# Tuning a helical minibinder against a streptococcal amidase

The starting design is a 78-residue minibinder that lays three helices against an amidase from Streptococcus.

Target: MQKLDTYIDEHGGTPKAPEQTTGKTRDGGGVTTGDVPQGYSLTKEINTSSHTGLSYPWGQCTWFVYNRGKEVGVSFGKYMGNGGQWMSAPGYQTTHTPTEHSALSFSPGQAGADPTYGHIAFVEQVKSDGSILISESNIKGLGVVSYRTFDAETAKQFTYVIGH

Starting binder: DLRKRFERGFDKREKKVEKFKELFKEGKISEKDLEEMEELAKELKEFVEEFSGNPFFKQIAKNLEYNFDLFFAEVLSQ

Folding the sequences together gives this model.
Amino acid sequence: MQKLDTYIDEHGGTPKAPEQTTGKTRDGGGVTTGDVPQGYSLTKEINTSSHTGLSYPWGQCTWFVYNRGKEVGVSFGKYMGNGGQWMSAPGYQTTHTPTEHSALSFSPGQAGADPTYGHIAFVEQVKSDGSILISESNIKGLGVVSYRTFDAETAKQFTYVIGH
Amino acid sequence: DLRKRFERGFDKREKKVEKFKELFKEGKISEKDLEEMEELAKELKEFVEEFSGNPFFKQIAKNLEYNFDLFFAEVLSQ
Repeated sequence: MQKLDTYIDEHGGTPKAPEQTTGKTRDGGGVTTGDVPQGYSLTKEINTSSHTGLSYPWGQCTWFVYNRGKEVGVSFGKYMGNGGQWMSAPGYQTTHTPTEHSALSFSPGQAGADPTYGHIAFVEQVKSDGSILISESNIKGLGVVSYRTFDAETAKQFTYVIGH
Repeated sequence: DLRKRFERGFDKREKKVEKFKELFKEGKISEKDLEEMEELAKELKEFVEEFSGNPFFKQIAKNLEYNFDLFFAEVLSQ
């Protein structure tokens, strides 16, 4: 602890997340849950201890989706920008059709997303009725995984980024 | 070009961070490693400054710097 205290003093305090990557959900984003809601399921358990990506700030929405994709065999680029910029990333196809294991890129302010940076979430499931389950980070806290669902009509209004 | 220079510079520093993360997972961080980690912290600040003229690359360099600073703080908390 003493060596840590010296490091903190020398660096002007505890490390802080870069401001430009904040992806917090605001009012209008729907109900967020800490567990997978009843009626939905994951293809694979989320294991955040295996998440290692370094090009996105730890615990932010972008860091989570980048690493979550890898857990289920889907690759996104290291340099796709803030969550709302993923929908415009060169070399990636987008669709408004809800797509399992895609990245849902929220425009700034969309569905409670940050008004400057937007947000990014991972589509865990698209049900036969067209509703979706998403997983995301930095909604209930930095690095804390949480879930939202959207009905079919709402889900069709979003932009989904297809990984490689 | 500028993108290639950034990507090479990022990959170089990323590999150094990954090396230390592997040593830490194995419980093998030495006093010499701590000195090298202090030097890497300085190197990352310089990397961020090198790309100050390009906000997009600067931000990604800052992400790497932030991730390393969190990790180094964790190492020092042992």

The binder's first helix lies along the target's Leu54, Lys78 and Tyr79, and its second makes a salt bridge to target Lys3. The third runs across target loops 15–21 and 54–58 to reach the helix carrying Leu4 and Tyr7. All structures and binding outcomes here are computed, and none is measured.

## Asparagine in place of Phe6, proline in place of Tyr66

Introducing these two changes sharply lowers predicted affinity. Binder Phe6 rests on target Tyr79, and Tyr66 spans target residues 15–18 and Pro57. The variant has no reliable modelled placement, so I can only infer a cause: two aromatic surfaces disappear, and proline probably disrupts the third helix.

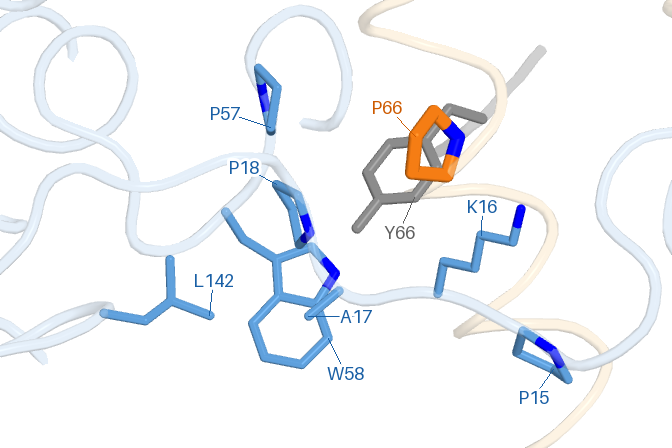
Proline in place of binder Tyr66 near target Pro15, Pro18 and Pro57, with the old side chain gray, the new one orange and target residues blue. In every panel, a dashed line is a polar contact in that particular model; the description keeps to bonds found in a majority of the models.

## Threonine in place of Phe10, phenylalanine in place of Leu76

Following these changes, the binder is expected to hold far less tightly, and its position becomes uncertain. Binder Phe10 covers target Ser55, Lys78 and Tyr79, while Leu76 fits against target Lys3, Leu4 and Tyr7. Threonine may be too small for one site, or phenylalanine too bulky for the other.

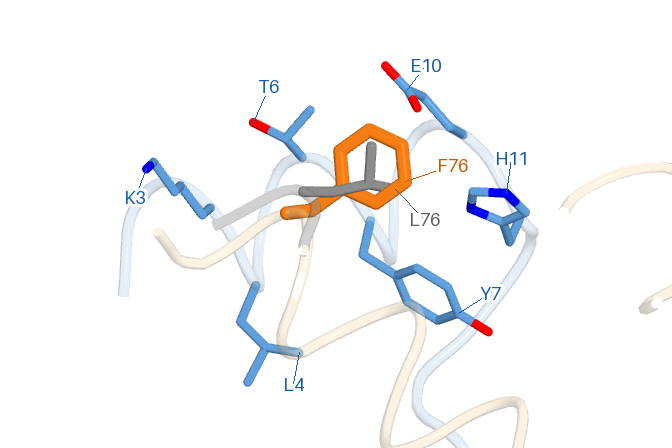
Phenylalanine in place of binder Leu76, near target Lys3, Leu4 and Tyr7.

## Valine in place of Glu18, lysine in place of Asn67

This pair likely makes a much poorer binder, again without a dependable docked structure. Binder Glu18 only grazes target Leu54, but Asn67 hydrogen-bonds to the backbone of target Leu54, Tyr56 and Trp58. I suspect the lysine, which cannot both donate and accept hydrogen bonds as the compact amide does.

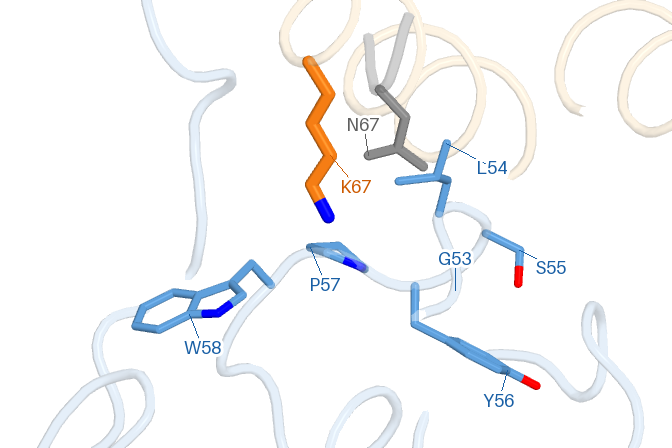
Lysine in place of binder Asn67, beside target Leu54, Tyr56 and Trp58.

## Aspartate in place of Leu70, arginine in place of Ala73

Make these changes and predicted binding hardly shifts. Binder position 70 gives up its packing on target Pro15 and Trp58. Arg73, however, reaches target Tyr7, Thr14 and Pro15 and hydrogen-bonds to the Gly13 backbone, where alanine only brushed Leu4. Loss and gain may cancel, and the starting design stays.

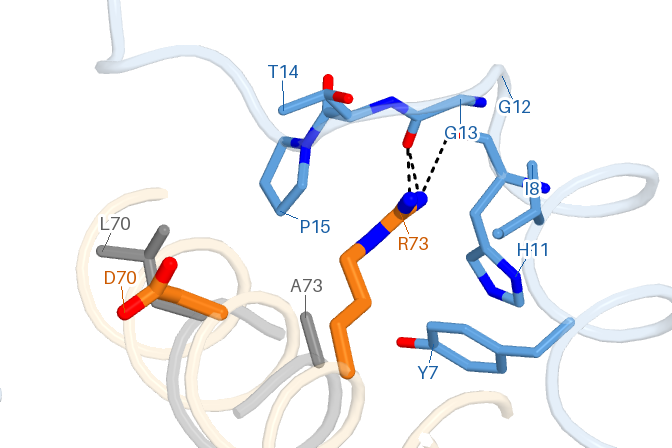
Aspartate in place of binder Leu70 and arginine in place of Ala73, near target Tyr7, Gly13 and Pro15.

## Glutamate in place of Asp11, lysine in place of Ala41

With these in place, predicted binding rises. Binder Lys41 lies against target His11, which alanine scarcely reached, while Glu11 loses aspartate's salt bridge to target Lys78. The added packing may outweigh that loss, though neither change is tested alone. Both carry forward in the best design so far.

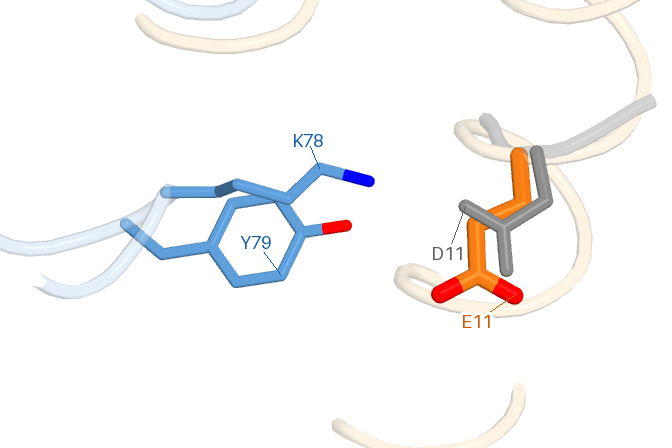
Glutamate in place of binder Asp11, near target Lys78 and Tyr79.

## Valine in place of both Lys41 and Phe72

Introducing the two valines leaves predicted affinity about unchanged. Binder position 41 moves from target His11 to Tyr7, and position 72 from target Tyr7 to Leu4. Binder Glu31 loses its salt bridge to target Lys3, but new packing forms nearby. This patch seems to accept several hydrophobic arrangements. Neither valine is kept.

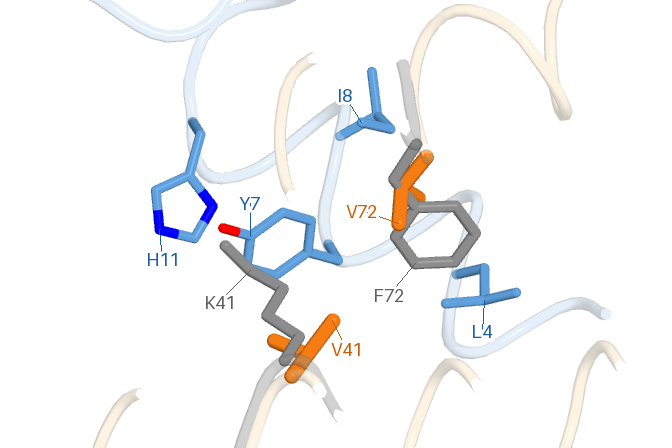
Valines in place of binder Lys41 and Phe72, near target Leu4, Tyr7 and His11.

## Lysine in place of Glu7, alanine in place of Glu11

After these changes, the binder is predicted to hold less tightly and is set aside. Binder Lys7 still lies on target Tyr79, but Ala11 makes no lasting contact, and Phe10 slips off target Lys78. Removing two acids and adding a base near that lysine plausibly weakens electrostatic attraction.

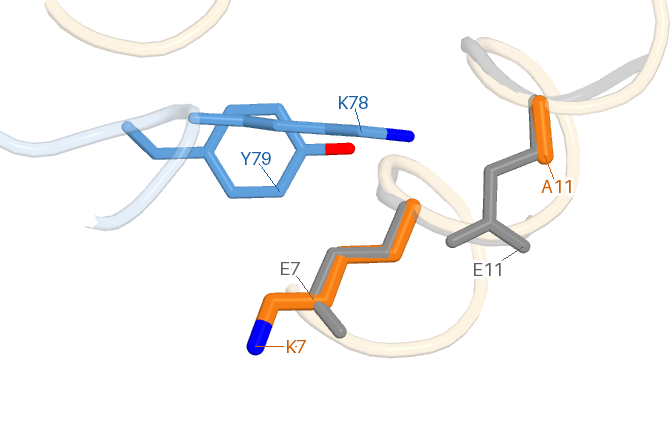
Lysine in place of binder Glu7 and alanine in place of Glu11, near target Lys78 and Tyr79.

## Alanine in place of Val17, glycine in place of Leu34

This variant is likely on par with the best design so far, which stays. Binder position 17 loses most of its contact with target Leu54, and position 34 is marginal before and after. Binder Glu31's salt bridge to target Lys3 also goes, suggesting that these edge contacts contribute little here.

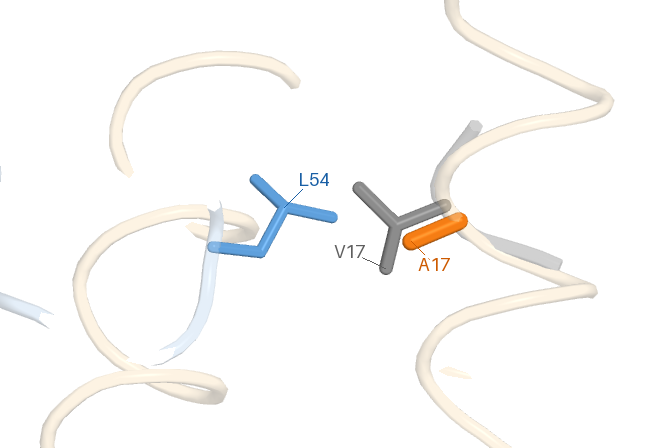
Alanine in place of binder Val17, beside target Leu54.

## Lysine in place of Glu38, methionine in place of Leu64

Introduce these and you get an improvement in predicted binding. Binder Glu38 hydrogen-bonds to target His11 but sits near target Glu10; lysine makes no steady contact, yet removes that like-charge pairing. Where Leu64 packed on target Leu54, Met64 makes a backbone-to-backbone hydrogen bond with it.

Binder Phe10, Ile60 and Tyr66 also gain packing on target Leu54, Ser55 and Trp58, respectively, although Phe10 leaves Lys78. Charge relief, closer seating or both could be responsible. Both changes join the best design so far.

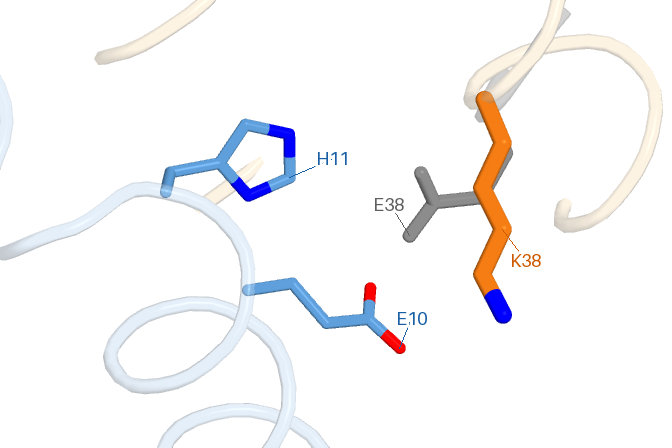
Lysine in place of binder Glu38, near target Glu10 and His11.

## Arginine in place of Glu11, aspartate in place of Glu14

With this pair in place, predicted binding falls steeply. Binder Asp14 still touches target Leu54 but loses the salt bridge to Lys78, presumably for lack of reach. Arg11 finds no stable partner and puts positive charge near that same lysine. Binder Tyr66 also leaves target Trp58.

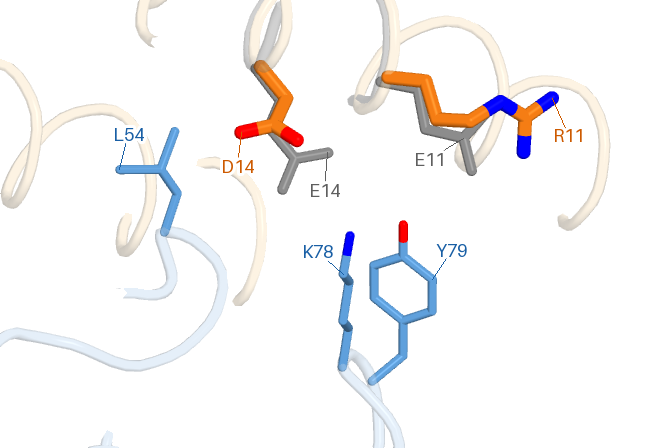
Arginine in place of binder Glu11 and aspartate in place of Glu14, near target Leu54 and Lys78.

## Isoleucine in place of Lys21, leucine in place of Lys62

Introducing these changes greatly decreases predicted affinity. Both lysines are peripheral, whereas binder Ile21 packs on target Thr52 and Leu62 on Pro18. Elsewhere, contacts with target Lys3 and Gly81 are lost. The local contacts do not explain so large a drop.

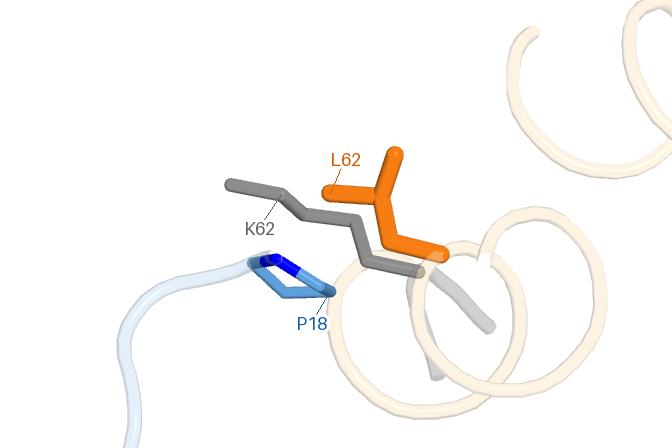
Leucine in place of binder Lys62, beside target Pro18.

## Alanine in place of Val17, methionine in place of Glu18

Following these changes, modelled binding is weaker. Binder Ala17 again withdraws from target Leu54, while Met18 gains packing on Thr52 and Leu54. Binder Asp69 loses its hydrogen bond to target Tyr7. Since Ala17 was tolerated earlier, I lean toward methionine as the cause, but the background and accompanying change differ.

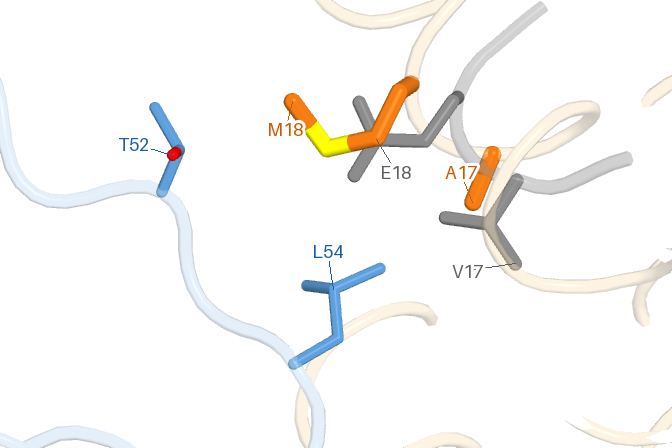
Alanine in place of binder Val17 and methionine in place of Glu18, near target Thr52 and Leu54.

## Glutamine in place of Tyr66, threonine in place of Leu76

The result is likely a far poorer binder. Binder Gln66 trades the ring's broad packing for a hydrogen bond to the target's Trp58 backbone, and Thr76 lets go of target Lys3, Leu4 and Tyr7. The binder shifts and loses contacts with target Tyr79, suggesting that these smaller polar side chains cannot keep it seated.

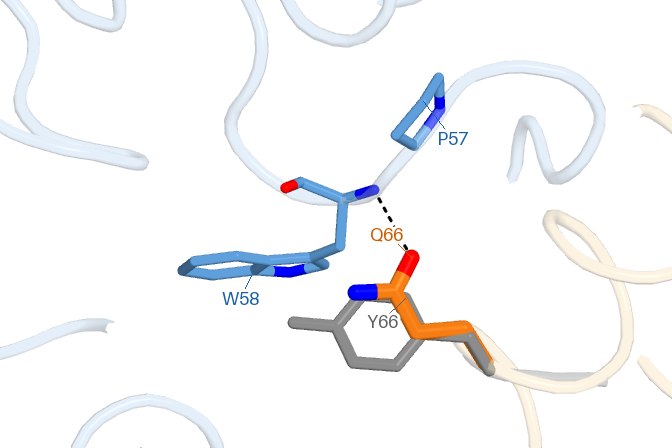
Glutamine in place of binder Tyr66 near target Pro57 and Trp58, with the old binder overlaid on the new pose.

## Serine in place of Phe56, threonine in place of Tyr66

Make these changes and predicted binding declines sharply. Binder Phe56 covers target Met80, Gly81 and Gln85; in the variant the binder moves, and Ser56 instead hydrogen-bonds to target Asp5 and Asp9. Thr66 keeps no steady contact. The new polar bonds apparently cannot replace the aromatic packing.

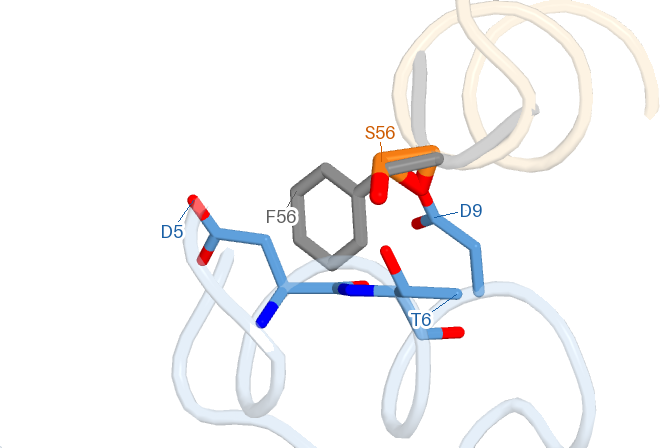
Serine in place of binder Phe56 near target Asp5 and Asp9, with the old binder overlaid on the new pose.

## Leucine in place of Glu31, valine in place of Met64

With these in place, predicted binding drops a long way. Binder Leu31 cannot form the salt bridge to target Lys3, and Val64 loses the backbone hydrogen bond to target Leu54. Earlier variants lost that salt bridge without a net cost, so I suspect valine, whose branching beside the backbone suits helices less than leucine or methionine.

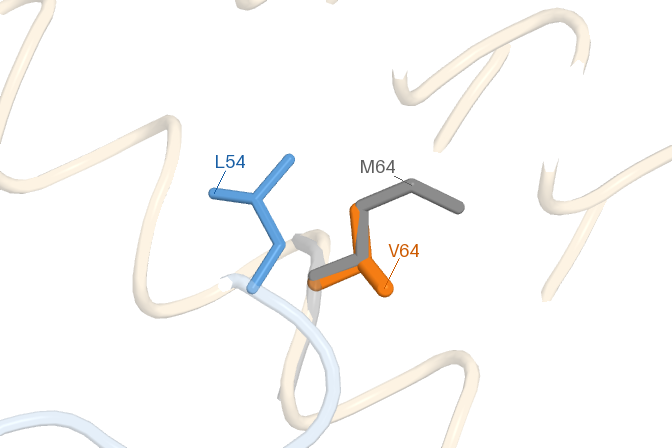
Valine in place of binder Met64, beside target Leu54.

## What this target asks of a binder

The best design overall carries Glu11, Lys38, Lys41 and Met64. Its interface is confidently modelled, and it is predicted to bind far better than the start.

Final binder: DLRKRFERGFEKREKKVEKFKELFKEGKISEKDLEEMKELKKELKEFVEEFSGNPFFKQIAKNMEYNFDLFFAEVLSQ

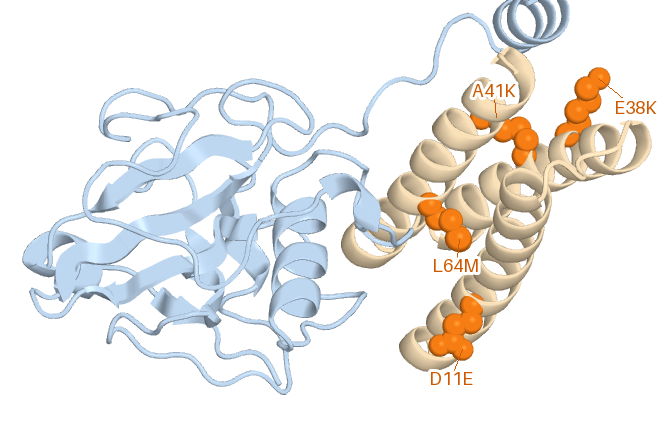
The final complex, with the target pale blue, the binder pale orange and side chains that differ from the start as orange spheres.

Because the changes come in pairs, individual roles remain inferences. The predictions favor a broad aromatic at binder position 66 over the target's proline-rich surface, and a small amide at 67 facing the backbone of target loop 54–58. They favor keeping phenylalanines at 6, 10 and 56 around target residues 79–81, leucine at 76 against target Leu4 and Tyr7, and methionine at 64 beside target Leu54.

They also favor acids on the first helix near target Lys78, including a full-length glutamate at 14, and no acid at 38 facing target Glu10. Binder positions 34, 41 and 72 look more forgiving. The changes to avoid are shrinking the large hydrophobic anchors, putting proline in the third helix, bringing positive charge toward target Lys78, and adding hydrophobic residues at the rim merely to gain contacts.